# An antibody Fv against ribosomal protein bS6

A cysteine on a strand, beside a helix rich in charged side chains, marks this site on small ribosomal subunit protein bS6 from Planctomycetota. All structures were modelled, and every effect on binding was judged from predicted interfaces rather than measured.

Target: MTTTEIRNGKYEAMFLFPQAASADLTAAIDHIKECLSKGDATLCSLVKWDERRLAYDVKGNKRGVYFLTRFTADTRKVKEIERDCRLSEKMLRALIVRNDELTDEQMSNVEAAQRTADEVKLREDAPATSEE

Starting antibody: VH: QVQLTESGPGLVAPSQSLSITCTVSGFSLTSSAVHWVRQPPGKGLEWLVVIYSSGRTYYNSALKSRLSISKDNSKSQVFLKMNSLQTDDTAMYYCARSSAMDYWGQGTTLTVSS VL: DIELTQSPATLSVTPGDSVSLSCRASQSVYMNLHWYQQKSHESPRLLIKYTNTLASGIPSRFSGSGSGTDFTLSINSVETEDFGMYFCQQNPTNTGTFGGGTKLEIK

A model of the two together, with the target as the first chain:
């Protein structure tokens, strides 16, 4: 008898869009959900992180809009999600990280997802906050 | 302004096929998903299918064998086909934009009757 | 499949009353719960998206709350224009079901 492997993993993802996406957040969210659909993902939480100055130009953009999401997906299909994000003409960057230590409550907690995004953002661009 | 408008044949006999069109304006089919939802007279809403901007589609599993969806981005049109119509397919058929369905068409009525 | 159960089926009120409409899911839909209003002979209209976010152009007397399996739409001081049907919908994945609806009618 073999132990049944858990197929679904818990993921956090940060999606970066051009600043212009702030004019139509519905389209950006639709695109995120479309990319997630490649892995039959279940979206647990989504928060618009903020509009931020980028550390360097990304595809000609100096500012962007970040979304932080938490989702579950078949671990074998996540590479399809990553490929869709990489080939996207609409988003600038995606970072998908597996984190099975998240509780179900944390997966759906918009405030906790927001706080995590804030913590990651501060760590990545602390020296990039101008004037400090 | 975002608008969606459904058009269809109105009356169809049982066992035949339905083809209805959603024409959109005020947004591009390359930017947003489109859903089809139906409502039998005096009853609730039933989700049928989505087509994403990329052309990927997902169907209500109970109806998948009878449904197909496609689109023409250049004409701003989404097409729904349904085969093997039965009288209980009589309903108002709506198209709606995006996953949260923030804009709906006015609907088109389909009656399936002998 | 995830089932949504709305209660009550019918709610009769006088303009000015405050009301709450319930939507319960058979399993967690996280925050993926949306509310729609449908007046007689009209298309549905989005009221609340993602549990508690007011849709554009919707009056602040509408609010949503809940998470997981239990969700509530609240209307403070019902106005005559608010009478009609109210539906919840879930879509944590690509496919989503609607609840059976609650009819809000004048007493």
């Amino acid at each position: 008898m073999t132990t049944t492997e858990i197929r679904n993993g818990k993921y956090e993802a940060m999606f970066l869009f051009p600043q212009a996406a702030s004019a139509d957040l519905t389209a950006a969210i639709d695109h995120i959900k479309e990319c997630l659909s490649k892995g039959d993902a279940t979206l647990c939480s989504l928060v618009k992180w903020d509009e931020r100055r980028l550390a360097y130009d990304v595809k000609g953009n100096k500012r962007g809009v970040y979304f932080l999401t938490r989702f579950t997906a078949d671990t074998r299909k996540v590479k399809e999600i990553e490929r869709d994000c990489r080939l996207s003409e609409k988003m600038l960057r995606a970072l998908i990280v597996r984190n099975d230590e998240l509780t179900d409550e944390q997966m759906s907690n918009v405030e906790a997802a927001q706080r995590t995004a804030d913590e990651v953002k501060l760590r990545e661009d602390a020296p990039a906050t101008s004037e400090e | 302004q975002v608008q969606l408008t459904e058009s269809g044949p109105g009356l169809v006999a049982p066992s035949q096929s339905l083809s209805i069109t959603c024409t959109v304006s005020g947004f591009s089919l390359t930017s947003s998903a489109v859903h089809w939802v139906r409502q039998p007279p005096g009853k609730g809403l039933e989700w049928l299918v989505v087509i994403y901007s990329s052309g990927r589609t997902y169907y209500n599993s109970a109806l998948k064998s009878r449904l197909s969806i496609s689109k023409d981005n250049s004409k701003s049109q989404v097409f729904l086909k349904m085969n093997s119509l039965q009288t209980d397919d009589t309903a108002m058929y709506y198209c709606a934009r995006s996953s949260a369905m923030d804009y709906w068409g006015q609907g088109t009525t389909l009656t399936v009757s002998s | 499949d995830i089932e949504l159960t709305q209660s009550p089926a019918t709610l009769s009120v006088t303009p000015g009353d405050s009301v709450s409409l319930s939507c319960r899911a058979s399993q967690s839909v996280y925050m993926n719960l949306h509310w729609y209003q449908q007046k007689s002979h009209e298309s549905p209209r989005l009221l609340i998206k993602y549990t508690n976010t007011l849709a554009s152009g919707i009056p602040s007397r509408f609010s949503g709350s809940g998470s997981g399996t239990d969700f509530t739409l609240s209307i403070n001081s019902v106005e005559t224009e608010d009478f009609g049907m109210y539906f919840c919908q879930q879509n944590p994945t690509n496919t989503g079901t609607f609840g059976g609806g609650t009819k809000l009618e004048i007493k």

Numbering is sequential along each chain. At the outset, the heavy-chain loops met target Asp30, Lys33, Glu34, Ser37 and Lys90, while the light-chain loops reached Lys33 and the strand from Thr42 to Cys44. Each mutant was built on and compared with the best design so far, called the reference.

## 1. Light-chain Met31 to Phe

Changing Met31 to Phe in CDR-L1 raised computed binding. Methionine had only grazed target Cys44 and Ser108, whereas the ring lay along Leu43, Cys44, Ser45 and Leu46. A flat, rigid side chain probably covered this strand better. Light-chain Tyr50 also gained contact with target Ile29, and the mutant became the reference.

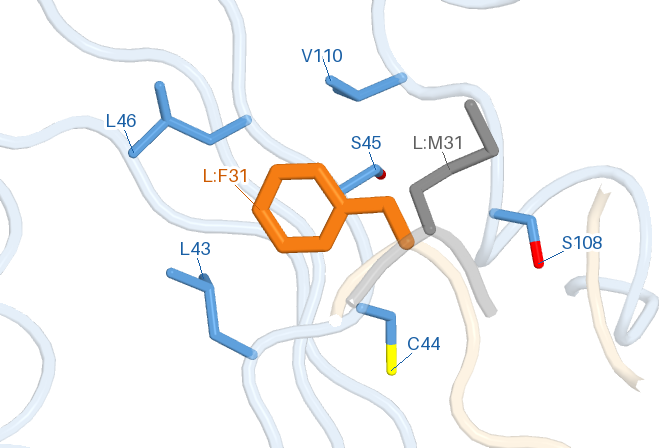
Light-chain Met31 (gray) to Phe (orange), with target residues including Leu43 to Leu46 in blue. These views use one predicted model apiece and draw its polar contacts as dashes; the text follows the consensus of the predictions, so the two can differ.

## 2. Light-chain Tyr30 to Trp

Tyr30 to Trp, in CDR-L1, left the prediction about level and was not kept. Tyrosine had rested against target Thr42, Cys44 and Ser108; the larger ring met Ser45, Val47 and Ser108 to Val110. Despite added light-chain contacts with target Asp24 and Leu25, the exchange brought no net benefit.

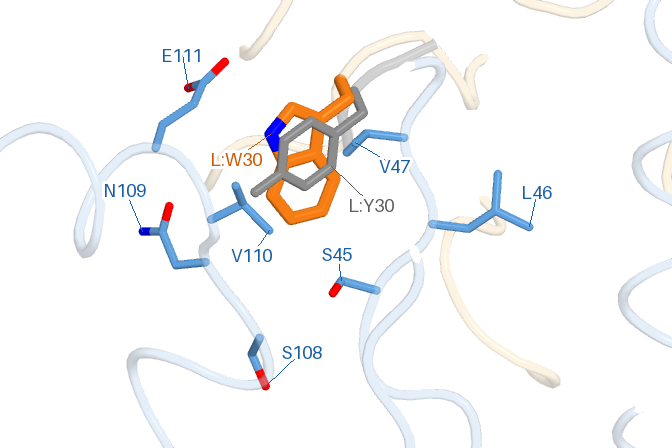
Light-chain Tyr30 to Trp near target Ser45, Val47 and Val110, with the old binder overlaid on the new pose.

## 3. Heavy-chain Thr30 to Val

Computed binding held steady when Thr30 in CDR-H1 became Val, so the reference stood. Threonine had skimmed target Lys90, and valine hydrogen-bonded to it through the backbone, suggesting that the threonine hydroxyl was dispensable.

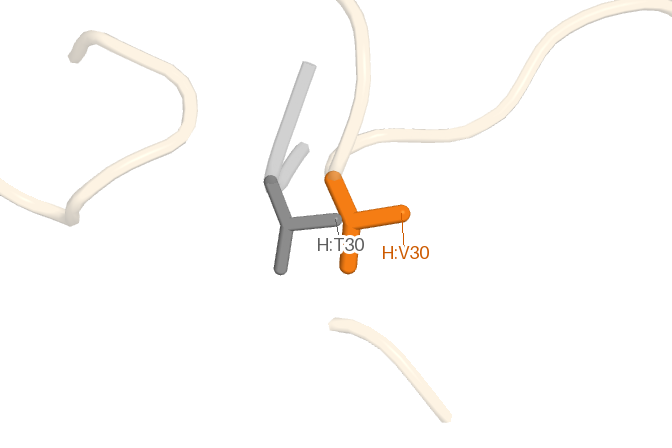
Heavy-chain Thr30 to Val, with no target residue near enough to draw.

## 4. Heavy-chain Tyr58 to Gln and light-chain Tyr30 to Val

Heavy-chain Tyr58 to Gln with light-chain Tyr30 to Val came out far behind in the prediction. The CDR-H2 tyrosine had leaned on target Ser37 and hydrogen-bonded to its backbone; glutamine scarcely reached it. Valine met target Val110 in place of Thr42, Cys44 and Ser108. Either lost ring could have been responsible.

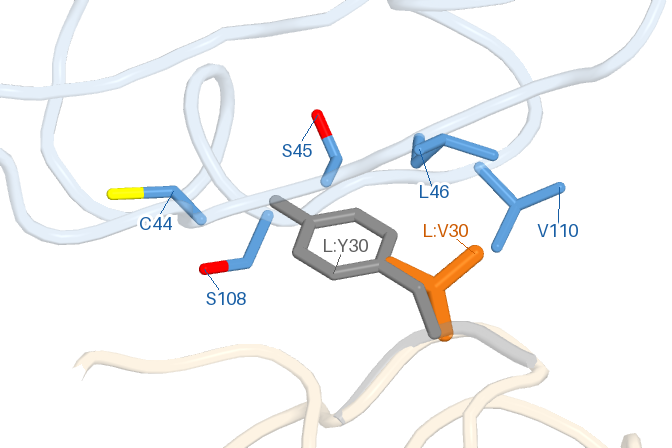
Light-chain Tyr30 to Val near target Cys44 and Val110, with the old binder overlaid on the new pose.

## 5. Light-chain Asn32 to Ser

Asn32 to Ser, in CDR-L1, made little predicted difference and was dropped. Asparagine had hydrogen-bonded to target Lys33 and the Leu43 backbone, while the shorter serine merely brushed Leu46. The contacts did not explain why losing both bonds was tolerated.

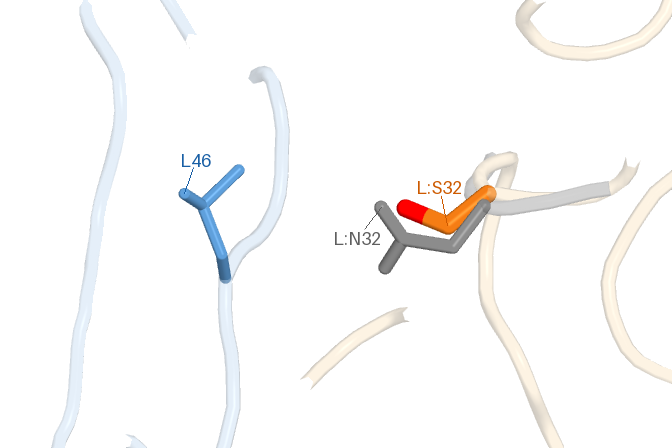
Light-chain Asn32 to Ser near target Leu46, with the old binder overlaid on the new pose.

## 6. Heavy-chain Ala33 to Val and light-chain Phe31 to Met

With heavy-chain Ala33 to Val and light-chain Phe31 to Met, computed binding went down. Valine in CDR-H1 touched target Asp30, where alanine had no stable contact. Methionine traded the ring's coverage of target Leu43 to Leu46 for a backbone hydrogen bond with Cys44. Given the first mutant, removing the ring was the likely cost, though valine was never tested alone.

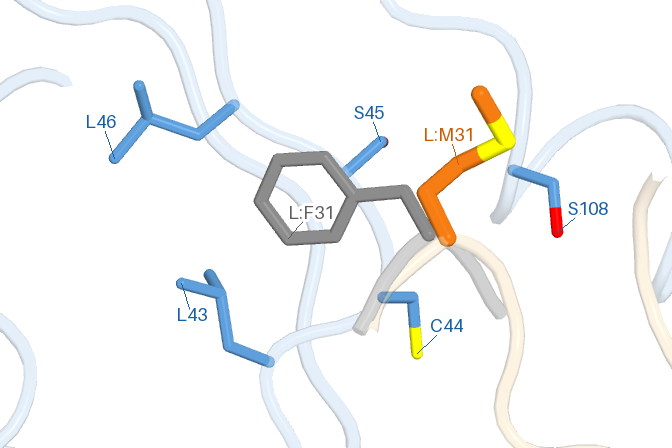
Light-chain Phe31 to Met beside target Leu43 to Leu46.

## 7. Heavy-chain Ser98 to Arg

Ser98 to Arg, in CDR-H3, came out ahead in the prediction. Serine had hardly reached target Thr26 and Asp30. Arginine lay against Ala27 and Asp30 and formed a salt bridge with Asp24, so added reach, charge or both may have helped. The light chain also gained hydrogen bonds to the backbone of target Leu43 and Ser37. This mutant became the reference.

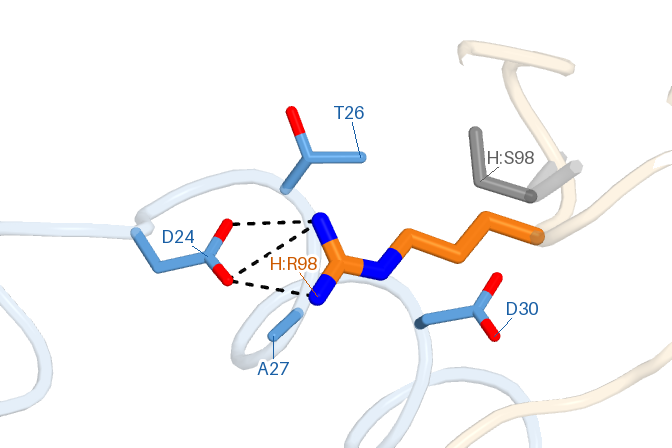
Heavy-chain Ser98 to Arg beside target Asp24, Thr26, Ala27 and Asp30.

## 8. Light-chain Tyr30 to Ile and Lys49 to Gln

Tyr30 to Ile together with Lys49 to Gln left computed binding about unchanged, and neither was kept. Isoleucine met target Val47 and Glu111 instead of the tyrosine's partners. The framework glutamine extended lysine's hydrogen bonding from target Thr26 to include Asp24 and the Leu25 backbone. The antibody shifted, losing heavy-chain bonds to target Lys90 but gaining others to Glu34 and Ser37, which perhaps balanced out.

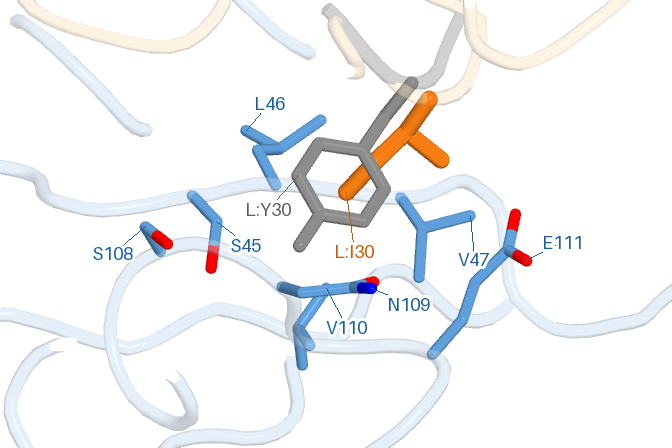
Light-chain Tyr30 to Ile near target Val47 and Glu111, with the old binder overlaid on the new pose.

## 9. Light-chain Asn91 to Ser and Asn94 to Arg

After the CDR-L3 mutations Asn91 to Ser and Asn94 to Arg, computed binding went up. Serine kept a backbone hydrogen bond to target Lys33 and added a second bond. Arginine retained the bond to the target Ser37 backbone, added one to the Lys38 backbone and formed a salt bridge with Asp40. Light-chain Tyr50 and Thr93 also gained contact with Lys33, though two backbone bonds elsewhere were lost. Both mutations entered the reference, their separate contributions unresolved.

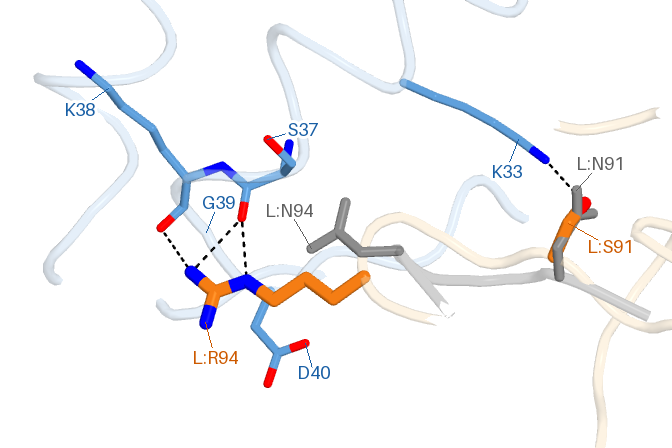
Light-chain Asn91 to Ser and Asn94 to Arg, with target Lys33 and Ser37 to Asp40.

## 10. Heavy-chain Tyr52 to Arg

Tyr52 to Arg, in CDR-H2, sent computed binding sharply down. The ring had rested on target Glu34; arginine formed a salt bridge with it and touched Ser37. However, heavy-chain Thr30 and Ser53 lost hydrogen bonds to target Lys90, and heavy-chain Ser54 lost its backbone bond to Glu34. The new charge pair apparently could not repay that disruption.

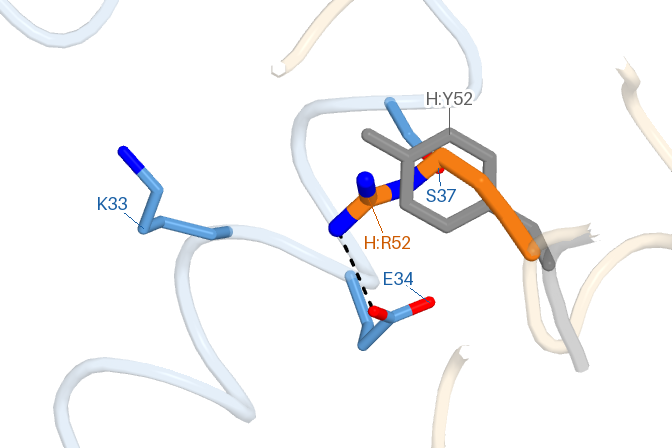
Heavy-chain Tyr52 to Arg near target Lys33, Glu34 and Ser37, with the old binder overlaid on the new pose.

## 11. Heavy-chain Arg98 to Phe

Arg98 to Phe came out about even in the prediction, and arginine stayed. The ring gave up the salt bridge to target Asp24 but covered Thr26, Ala27 and Asp30. Positive charge therefore seemed optional if the side chain covered this stretch of helix.

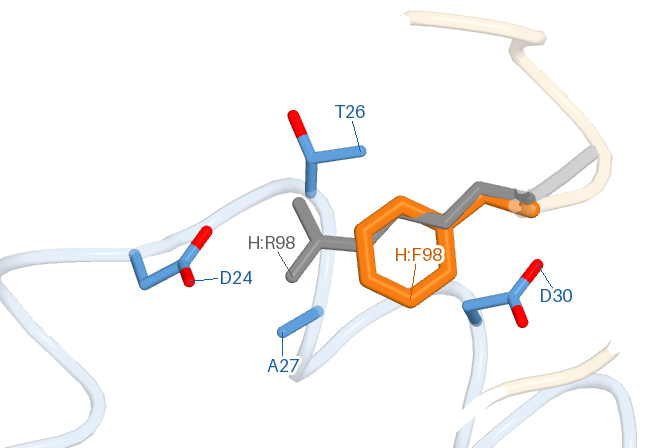
Heavy-chain Arg98 to Phe beside target Asp24, Thr26, Ala27 and Asp30.

## 12. Heavy-chain Arg98 to Lys and light-chain Phe31 to Tyr

Heavy-chain Arg98 to Lys with light-chain Phe31 to Tyr fell behind in the prediction. Lysine engaged target Thr26 in place of Asp24, Ala27 and Asp30, and light-chain Lys49 lost its bond to Thr26. Tyrosine touched only target Cys44, where phenylalanine had spanned Leu43 to Ser45. Reduced coverage at either position could have accounted for the decline.

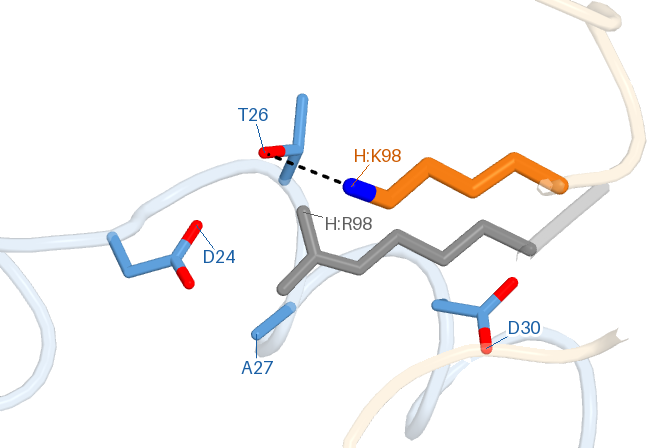
Heavy-chain Arg98 to Lys beside target Asp24, Thr26, Ala27 and Asp30.

## 13. Light-chain Arg94 to Phe

Computed binding dropped steeply with Arg94 to Phe. Unable to replace arginine's salt bridge to target Asp40 or its hydrogen bonds to the Ser37 and Lys38 backbone, the ring found no lasting contact. The antibody shifted and lost heavy-chain bonds to target Glu34 and Lys90, suggesting that a polar side chain here helped anchor it.

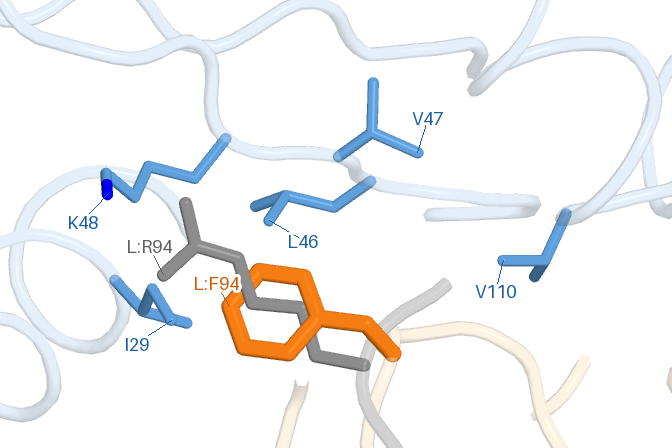
Light-chain Arg94 to Phe with target Ile29, Leu46 to Lys48 and Val110, the old binder overlaid on the new pose.

## 14. Light-chain Pro92 to Tyr

Pro92 to Tyr, in CDR-L3, finished far behind in the prediction. Proline had only lightly touched target Lys33, Ala41 and Thr42, and the mutant could not be placed reliably. Tyrosine may have crowded the strand or altered the loop's shape.

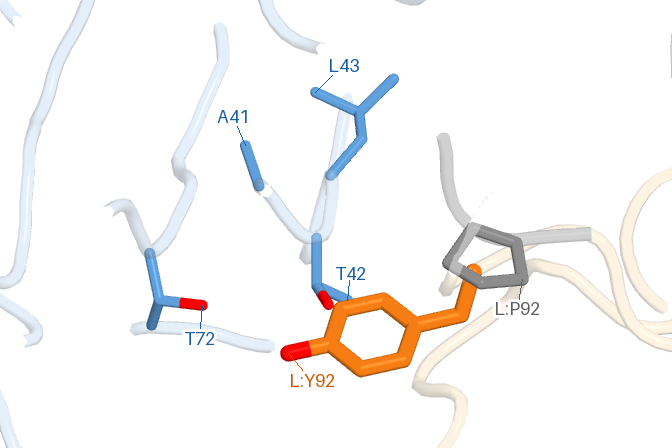
Light-chain Pro92 to Tyr near target Ala41 to Leu43, with the mutant overlaid on the earlier pose.

## 15. Heavy-chain Ser53 to Lys

Ser53 to Lys, in CDR-H2, greatly lowered computed binding. Serine had hydrogen-bonded to both target Glu34 and Lys90. The mutant's placement was too uncertain to assign contacts, but a long, positive side chain plausibly fitted poorly beside Lys90.

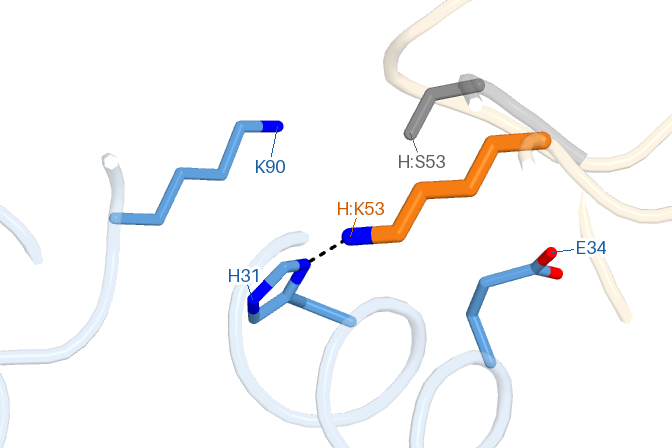
Heavy-chain Ser53 to Lys near target His31, Glu34 and Lys90.

## What the target wants from a binder

The best design was the ninth mutant, carrying heavy-chain Ser98 to Arg and light-chain Met31 to Phe, Asn91 to Ser and Asn94 to Arg. It came out far ahead of the start in the prediction, with a confidently modelled interface.

Final antibody: VH: QVQLTESGPGLVAPSQSLSITCTVSGFSLTSSAVHWVRQPPGKGLEWLVVIYSSGRTYYNSALKSRLSISKDNSKSQVFLKMNSLQTDDTAMYYCARRSAMDYWGQGTTLTVSS VL: DIELTQSPATLSVTPGDSVSLSCRASQSVYFNLHWYQQKSHESPRLLIKYTNTLASGIPSRFSGSGSGTDFTLSINSVETEDFGMYFCQQSPTRTGTFGGGTKLEIK

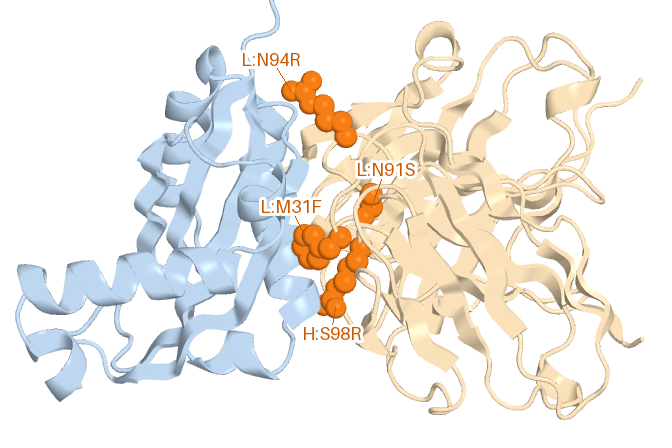
The final complex, with the target pale blue, the binder pale orange and side chains changed from the start as orange spheres.

The predictions favored phenylalanine at light-chain 31 along target Leu43 to Ser45, and arginine or phenylalanine at heavy-chain 98 over target Ala27 and Asp30. In CDR-L3 they favored Ser91 with Arg94, hydrogen-bonding to target Lys33 and pairing with Asp40, respectively. Around target Glu34 and Lys90, they favored keeping the ring of heavy-chain Tyr52 and the small, polar heavy-chain Ser53. Heavy-chain 30 and light-chain 30 and 32 tolerated some substitution.

They disfavored arginine at heavy-chain 52, lysine at heavy-chain 53, tyrosine at light-chain 92, phenylalanine at light-chain 94, and removing the rings of heavy-chain Tyr58 and light-chain Tyr30 together. A new salt bridge was no guarantee of better computed binding when neighboring hydrogen bonds were lost.